# Changes to a nanobody designed against PaaD

The target is the phenylacetic acid degradation protein PaaD from Cytophagales.

Target sequence: MNTDNNPYASLLGIEVVEVSAGMARVKTRVAPQHTNHLGYTHGGFLYSVADYAFELASNSHGIDAVGLTTSMEFHRPSTVGTALEAVAREIHLGKNIATYHIEVMAENKRIASFTGTVYRKS

Starting nanobody, numbered sequentially along the chain: EVQLLESGGGLVQAGDSLRLSCAASGRPLSRFRSGWFRQAPGKEREFVAAILWNGGFTYYADSVKGRFTISRDNAKNTVYLQMNSLKPEDTAIYYCAAVPPTTRGPISQPSGYSYWGQGTQVTVSS

Predicted complex (target, then binder):
Amino acid sequence: MNTDNNPYASLLGIEVVEVSAGMARVKTRVAPQHTNHLGYTHGGFLYSVADYAFELASNSHGIDAVGLTTSMEFHRPSTVGTALEAVAREIHLGKNIATYHIEVMAENKRIASFTGTVYRKS
Amino acid sequence: EVQLLESGGGLVQAGDSLRLSCAASGRPLSRFRSGWFRQAPGKEREFVAAILWNGGFTYYADSVKGRFTISRDNAKNTVYLQMNSLKPEDTAIYYCAAVPPTTRGPISQPSGYSYWGQGTQVTVSS
Repeated sequence: MNTDNNPYASLLGIEVVEVSAGMARVKTRVAPQHTNHLGYTHGGFLYSVADYAFELASNSHGIDAVGLTTSMEFHRPSTVGTALEAVAREIHLGKNIATYHIEVMAENKRIASFTGTVYRKS
Repeated sequence: EVQLLESGGGLVQAGDSLRLSCAASGRPLSRFRSGWFRQAPGKEREFVAAILWNGGFTYYADSVKGRFTISRDNAKNTVYLQMNSLKPEDTAIYYCAAVPPTTRGPISQPSGYSYWGQGTQVTVSS
């Protein structure tokens, strides 16, 4: 499944697996250009993977939503060839404010956690 | 309740274009996520495209991206599928589908939709 709504995600090679109301799943594989100076997956790439799932889930209701605040915790390193999956789940849906939690996983291992809040242009 | 009626199907040659229409009655499509699915003989119904109720996001199956475009005209209460560069493997019955935005279901699966049209046949000859 594809969308034309995020050219940065396309540039990075992040693919949409599924979207439902308040939920999104994306996947990618770590490539050499996604790594830091130590050969581990760059934190900025992990942020972009989680952020794309966040964008899809927060906009899944058909009301435009823009990010207000995000935070991310990095739990485990990963390297080139790692298959990553990010799942965004809605924690709270208000009229103008909604909050999402995103887990970035390599199989059953948690790579990173992400929490984001959006402003809904209702 | 909403009723969906597809039109615009037919027999065309490979490389041709075709535009399908899905006219809705009963309720405005601006209150629904809308989509197109297709079913080839002997196969399961598969996702083609979807559009969110405010028109903000569109989604496409990988096999049709770059060739097909979903759109909606709220004044005509109609959702469209513009199909360009048609291939024989696009041959199928095309179904319009809709679901209220309060329904939680996957965009790319038939189970994510509550209302269905009766379908329109598209046949692409080599």

All structures and binding outcomes here are computed predictions, not experimental measurements.

## Leucine 52 to isoleucine and glycine 56 to alanine

The first mutant changes leucine 52 to isoleucine and glycine 56 to alanine, both in the nanobody's CDR2 loop, and comes out behind the starting design in the prediction. Originally, Leu52 rests against target Ser60 and Gly62, while the Gly56 backbone hydrogen-bonds to target Asn5. The mutant has no reliably modelled position on the target. Both replacements restrict the backbone and could distort the loop, but their effects cannot be separated. The starting design remains the current lead.

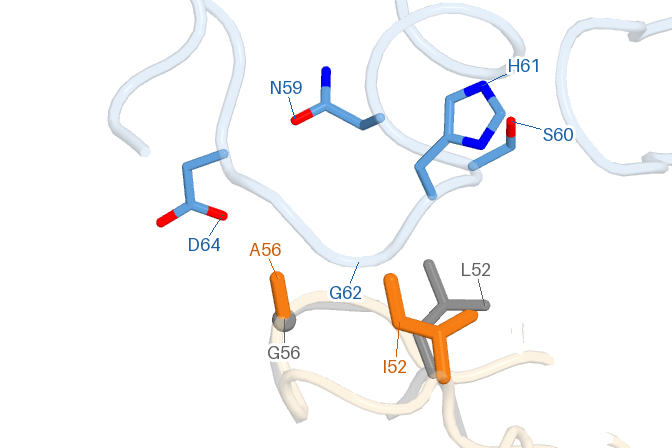
Leucine 52 to isoleucine and glycine 56 to alanine, overlaid on the earlier pose near target Asn59 to Gly62, with old side chains gray, new ones orange and target residues blue. Dashes in these pictures mark polar contacts in a single prediction; the description keeps to bonds found in a majority of the models.

## Tryptophan 53 to serine, tyrosine 59 to threonine, threonine 103 to leucine and isoleucine 107 to arginine

Changing tryptophan 53 to serine and tyrosine 59 to threonine in CDR2, with threonine 103 to leucine and isoleucine 107 to arginine in CDR3, is disfavored by the calculation. In the current lead, Trp53 lies against the target's His61 to Ile63 loop, Tyr59 meets target Met1 and Thr3, and Thr103 grazes target Ala21. Ile107 contacts target Val19 and hydrogen-bonds through its backbone to that strand. The mutant's placement is uncertain. Removing two aromatic side chains and putting a charge beside a valine could each cost nonpolar contact.

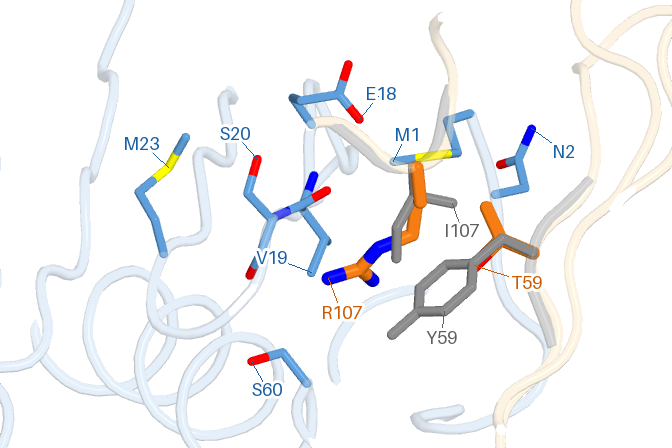
Isoleucine 107 to arginine and tyrosine 59 to threonine, overlaid on the earlier pose near target Met1, Glu18 and Val19.

## Phenylalanine 57 to valine and threonine 58 to isoleucine

With phenylalanine 57 to valine and threonine 58 to isoleucine in CDR2, the nanobody is predicted to bind more weakly. Phe57 sits between target Asn5 and the helix bearing Glu55, Leu56 and Asn59, and the Thr58 backbone hydrogen-bonds to target Thr3. No dependable binding geometry emerges for the mutant. Valine may be too short to replace the ring, though the isoleucine could also contribute.

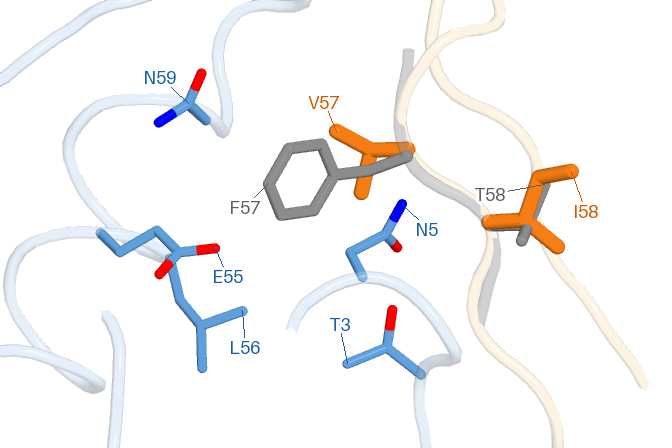
Phenylalanine 57 to valine and threonine 58 to isoleucine, overlaid on the earlier pose beside target Thr3, Asn5, Glu55, Leu56 and Asn59.

## Glycine 105 to tyrosine

The calculation disfavors glycine 105 to tyrosine. This CDR3 glycine only skims target Val19, Ser20 and Ala21, and the tyrosine mutant cannot be placed with confidence. A bulky ring may not fit so near the strand, or the loop may need glycine's flexibility.

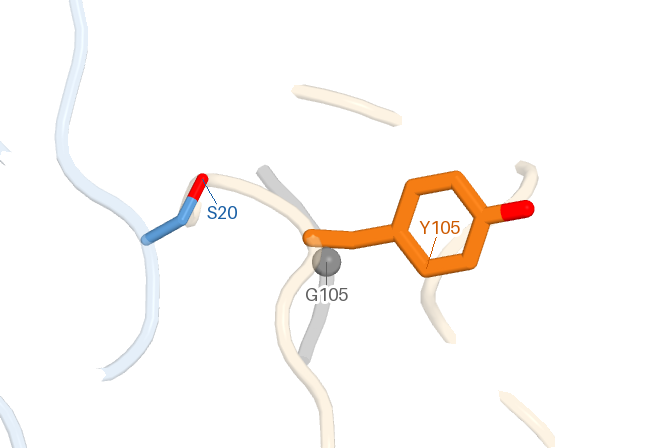
Glycine 105 to tyrosine, overlaid on the earlier pose next to target Ser20.

## Tryptophan 53 to phenylalanine

On its own, tryptophan 53 to phenylalanine comes out behind in the prediction. Trp53 covers target His61, Gly62 and Ile63 and hydrogen-bonds to the His61 backbone. Phenylalanine is smaller and has no ring NH to donate, which may matter with the loop's present sequence, although the mutant's model is too uncertain to show it.

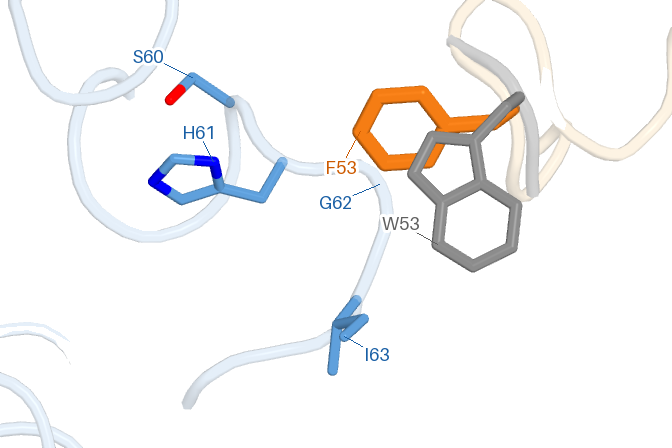
Tryptophan 53 to phenylalanine, overlaid on the earlier pose against target Ser60 to Ile63.

## Phenylalanine 57 to leucine

Weaker binding is predicted for phenylalanine 57 to leucine. The contacts of Phe57 with target Asn5, Glu55, Leu56 and Asn59 give way to an ill-defined complex. Since leucine is also hydrophobic, this single change suggests that the site rewards the breadth and flat shape of a ring.

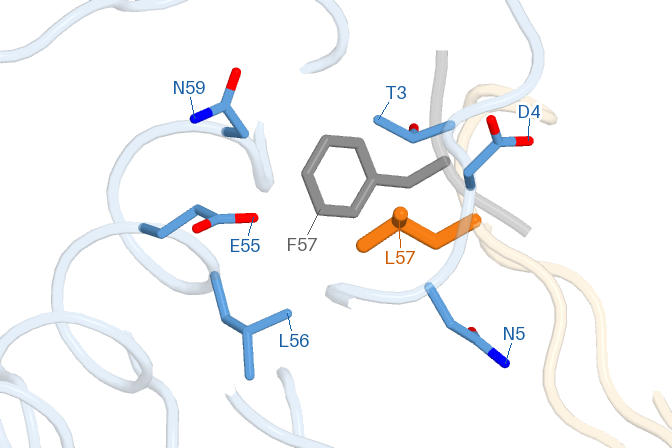
Phenylalanine 57 to leucine, with target Asn5, Glu55, Leu56 and Asn59.

## Tyrosine 59 to leucine

The mutant carrying tyrosine 59 to leucine falls behind the current lead in the prediction. Tyr59 supports Met1 and Thr3 at the target's N terminus, whereas the leucine mutant finds no convincing arrangement. A broad aromatic face probably offers this terminal segment a better resting surface than a short, branched side chain.

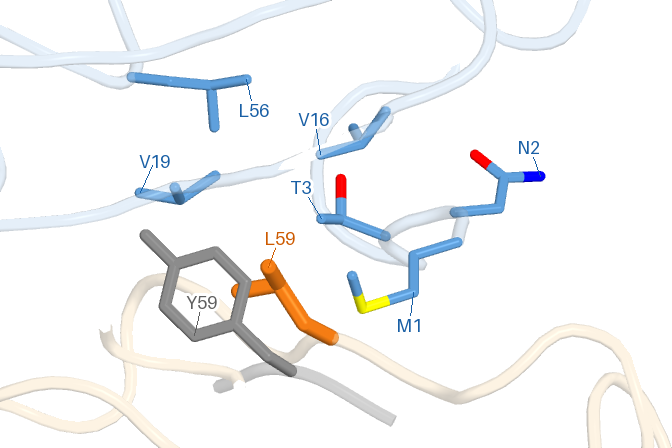
Tyrosine 59 to leucine, near target Met1, Thr3, Val19 and Leu56.

## Threonine 58 to arginine

Threonine 58 to arginine is predicted to bind more tightly. Thr58 offers a backbone hydrogen bond to target Thr3. Arg58 keeps it, adds another to target Asn5, and lies along target Asp4, forming a salt bridge with it. The long, positive side chain appears to complement an acidic residue that threonine leaves unpaired. This mutant becomes the current lead.

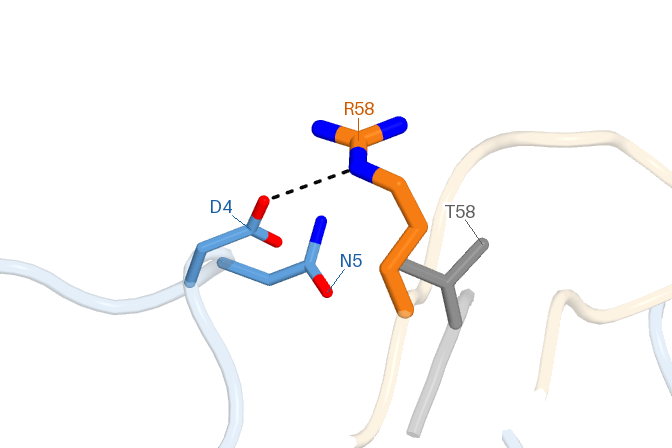
Threonine 58 to arginine, beside target Asp4 and Asn5.

## Glycine 105 to tyrosine and proline 106 to valine

Together, glycine 105 to tyrosine and proline 106 to valine are disfavored by the calculation. In the current lead, Gly105 brushes target Ser20 and Pro106 leans on target Glu18. The mutant's position is unresolved. Replacing a glycine-proline pair may reshape this CDR3 turn, but the tyrosine is already disfavored alone in the starting design, so little can be said about the valine.

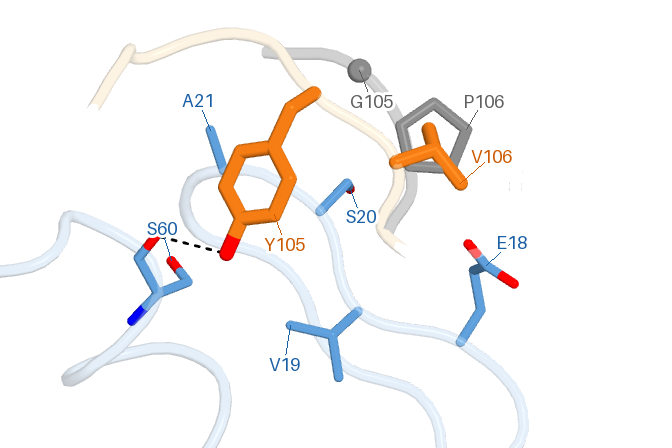
Glycine 105 to tyrosine and proline 106 to valine, alongside target Glu18 to Ala21.

## Glutamine 109 to asparagine

Shortening a CDR3 side chain, glutamine 109 to asparagine, gives weaker predicted binding. Gln109 makes only glancing contact with target Glu18, yet the mutant has no trustworthy placement. So slight a contact does not explain the result.

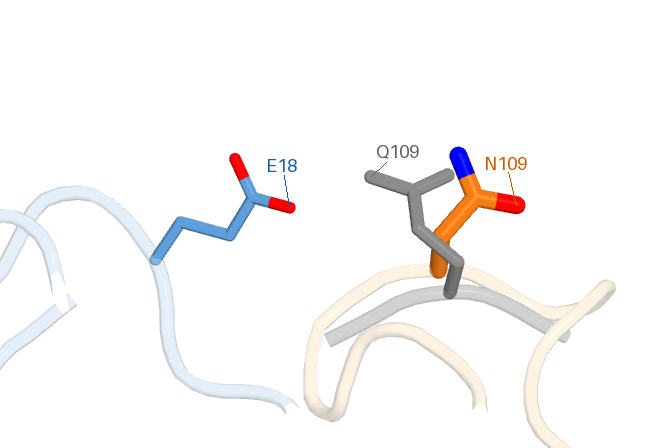
Glutamine 109 to asparagine, near target Glu18.

## Threonine 102 to serine

Threonine 102 to serine, also in CDR3, comes out ahead in the prediction. Neither residue touches the target consistently, and nearby nanobody Arg104 loses its contact with target Ala21. The contacts therefore do not account for the gain, which might arise from the loop's own conformation. Ser102 joins Arg58 in the current lead.

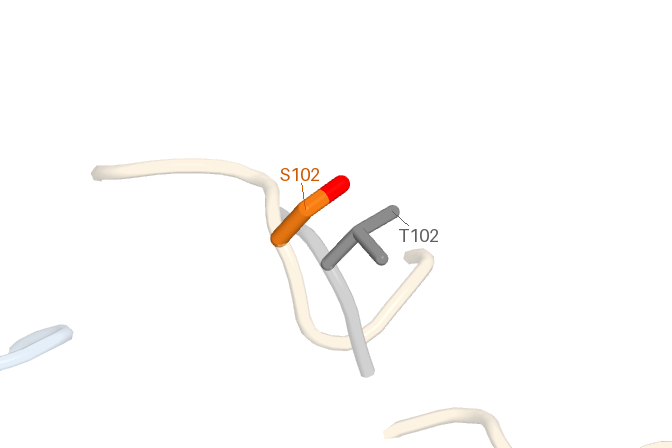
Threonine 102 to serine, with no target residue close enough to be drawn.

## Tyrosine 59 to glycine and glycine 105 to phenylalanine

Much weaker binding is predicted when tyrosine 59 to glycine accompanies glycine 105 to phenylalanine. In the current lead, Tyr59 reaches target Met1, Thr3, Val19 and Leu56, linking the N terminus, strand and helix, while Gly105 passes lightly over target Val19 to Ala21. The mutant cannot be positioned reliably. It plausibly empties a filled site and crowds a tight one, in line with the earlier single changes at both positions.

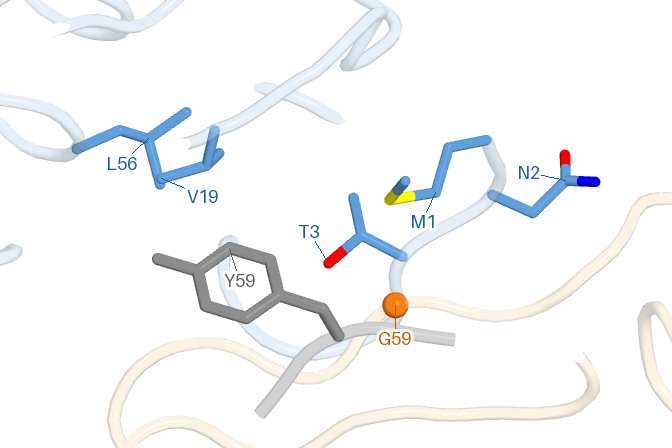
Tyrosine 59 to glycine, among target Met1, Thr3, Val19 and Leu56.

## Tryptophan 53 to glycine, phenylalanine 57 to arginine, threonine 103 to aspartate and glycine 105 to alanine

A mutant combining tryptophan 53 to glycine, phenylalanine 57 to arginine, threonine 103 to aspartate and glycine 105 to alanine comes out far behind in the prediction. Beforehand, Trp53 contacts target Gly62 and Ile63 and hydrogen-bonds to the Gly62 backbone, and Phe57 lies on the target helix. Thr103 and Gly105 just reach the region around target Ala21. No credible complex emerges afterward. Losing both CDR2 rings is a possible cause, but no one change can be singled out.

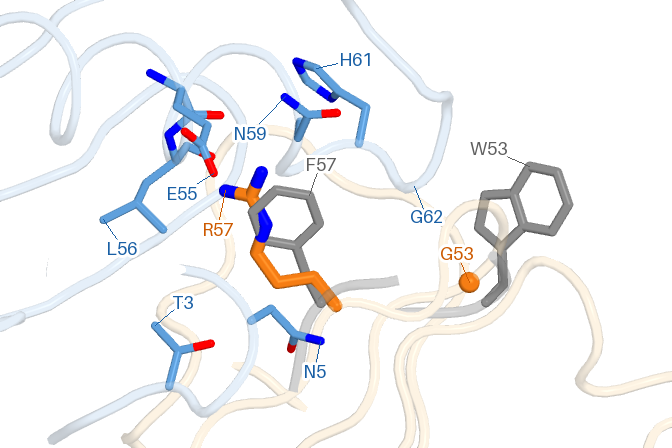
Phenylalanine 57 to arginine and tryptophan 53 to glycine, overlaid on the earlier pose near target Glu55, Leu56, Asn59, His61 and Gly62.

## Serine 34 to methionine and isoleucine 107 to leucine

The calculation favors serine 34 to methionine in CDR1 paired with isoleucine 107 to leucine in CDR3. Position 34 makes no lasting target contact in either form. Leu107 keeps isoleucine's side-chain contact and backbone pairing with target Val19 and adds a backbone hydrogen bond to target Glu18.

Elsewhere, nanobody Arg104 gains contact and a hydrogen bond with target Ala21, plus a salt bridge to target Glu90. In CDR2, Phe57 loses contact with target Glu55, and Arg58 loses its backbone bonds to target Thr3 and Asn5. CDR3 may sit better on the strand, but neither change can take sole credit. Both enter the current lead.

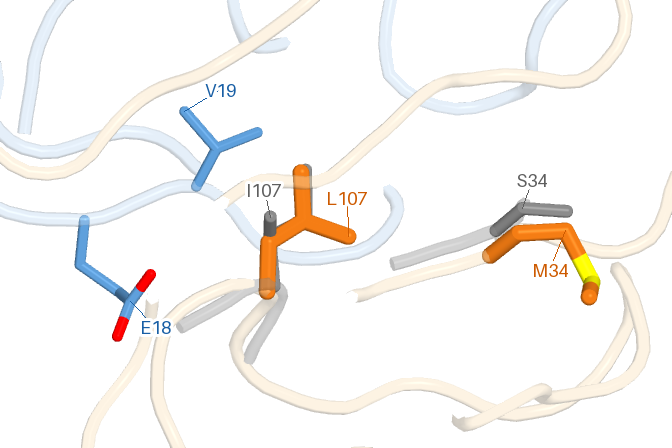
Isoleucine 107 to leucine and serine 34 to methionine, shown with target Glu18 and Val19.

## Tryptophan 53 to phenylalanine and glutamine 109 to glutamate

Tryptophan 53 to phenylalanine with glutamine 109 to glutamate is strongly disfavored by the calculation. In the current lead, Trp53 rests only on target Gly62, and Gln109 lies at the fringe of target Glu18. The mutant's geometry is doubtful. Repulsion between the new glutamate and Glu18 could contribute, although this mutant does not isolate it.

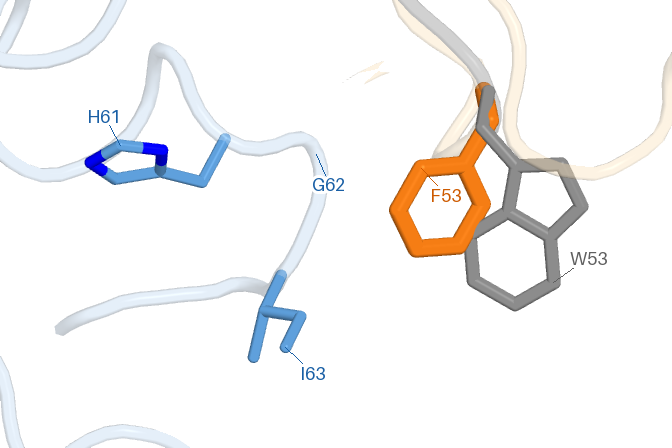
Tryptophan 53 to phenylalanine, near target His61, Gly62 and Ile63.

## Tryptophan 53 to phenylalanine and serine 114 to asparagine

Pairing tryptophan 53 to phenylalanine with serine 114 to asparagine leaves the nanobody behind in the prediction. Phe53 touches target His61 as well as Gly62, and position 114 in CDR3 has no persistent target contact before or after. Nanobody Phe57 regains target Glu55, Arg58 recovers its backbone bond to target Thr3, and Ser108 meets target Met1. These additions do not explain the outcome, and show that more contacts need not mean tighter predicted binding.

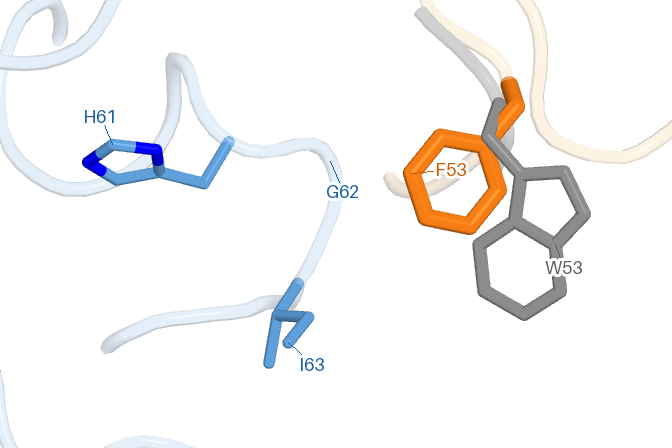
Tryptophan 53 to phenylalanine, shown with the target loop from His61 to Ile63.

## Tryptophan 53 to phenylalanine, asparagine 54 to glycine, glycine 55 to asparagine and arginine 104 to proline

With tryptophan 53 to phenylalanine, asparagine 54 to glycine, glycine 55 to asparagine and arginine 104 to proline, the mutant is predicted to bind more tightly. In effect, the CDR2 asparagine moves along by one position. Asn54 hydrogen-bonds to target Asp64 and the Gly62 backbone, whereas Gly54 merely grazes Gly62. Asn55, replacing a glycine with no steady contact, hydrogen-bonds to the backbone of target Asn59, pairs backbone to backbone with Gly62, and nestles against Gly62 and Asp64. Phe53 no longer engages the target consistently.

In CDR3, Pro104 gives up arginine's hydrogen bond to target Ala21 and salt bridge to target Glu90, only brushing Ala21. Nanobody Phe57 regains target Asn5 and Arg58 recovers both backbone bonds, while Arg58 and Tyr60 lose close packing with target Asp4. The rearranged CDR2 tip may fit the end of the target helix well enough to make tryptophan dispensable, but the changes are tested only as a group. All four pass into the current lead.

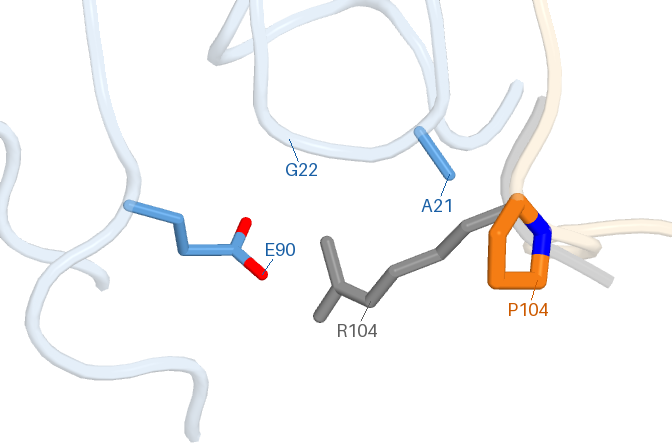
Arginine 104 to proline, near target Ala21, Gly22 and Glu90.

## Phenylalanine 57 to tyrosine

Phenylalanine 57 to tyrosine comes out about level with the current lead in the prediction. Tyr57 preserves the ring's contacts with target Asn5 and Asn59 and adds a hydrogen bond to target Glu55. That bond may only repay the cost of taking the polar groups out of water. The current lead keeps Phe57.

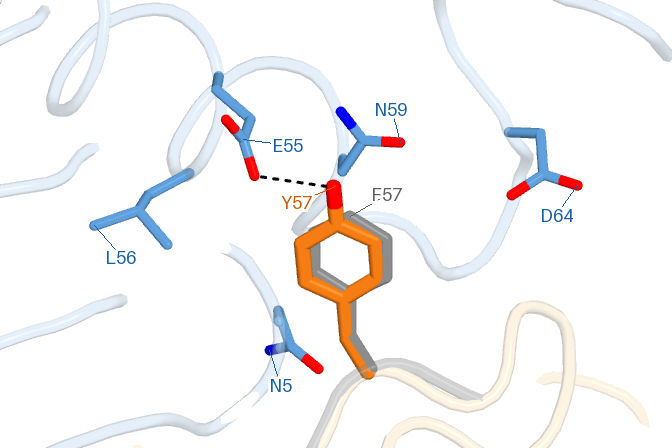
Phenylalanine 57 to tyrosine, beside target Asn5, Glu55 and Asn59.

## What the predictions favor against PaaD

The best design overall carries Met34, Phe53, Gly54, Asn55, Arg58, Ser102, Pro104 and Leu107. It comes out far ahead of the starting nanobody in the prediction, with a confidently modelled interface.

Final sequence: EVQLLESGGGLVQAGDSLRLSCAASGRPLSRFRMGWFRQAPGKEREFVAAILFGNGFRYYADSVKGRFTISRDNAKNTVYLQMNSLKPEDTAIYYCAAVPPSTPGPLSQPSGYSYWGQGTQVTVSS

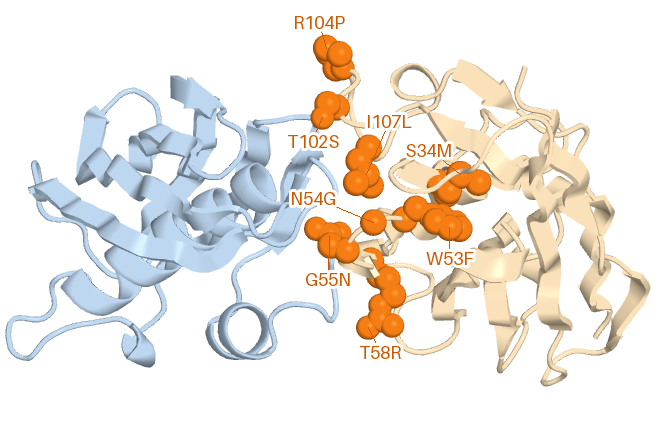
The whole final complex, with the target pale blue, the nanobody pale orange and side chains that differ from the start as orange spheres.

At the target's N terminus, the predictions favor a positive side chain at nanobody position 58, where arginine pairs with target Asp4. The nanobody framework also holds this segment: Phe47 and Asp62 meet target Met1, while Tyr60, Asp62 and Lys65 engage target Asn2. Aromatic residues are preferred on either side of Arg58. Phenylalanine or tyrosine at 57 lies between target Asn5 and Asn59, and Tyr59 bridges target Met1, Val19 and Leu56.

Around the end of the target helix, the favored design offers nonpolar Leu52 to target Ser60 and Gly62, and the Asn55 amide to the exposed backbone of target Asn59. Nanobody Arg31 rests on target Ile63, and Ser102 now hydrogen-bonds to target His61. Phe53 comes out ahead only in the company of Gly54, Asn55 and Pro104.

Along the target's Glu18 and Val19 strand, the predictions favor retaining Gly105 and Pro106, followed by an aliphatic residue at 107 whose backbone pairs with Val19. Ser108 supplies hydrogen bonds to Glu18, and Gln109 is preferred to both replacements tried. The changes to avoid, by these predictions, are loss of the ring at 57 or 59, added bulk at 105 and, less certainly, a negative charge at 109 beside target Glu18.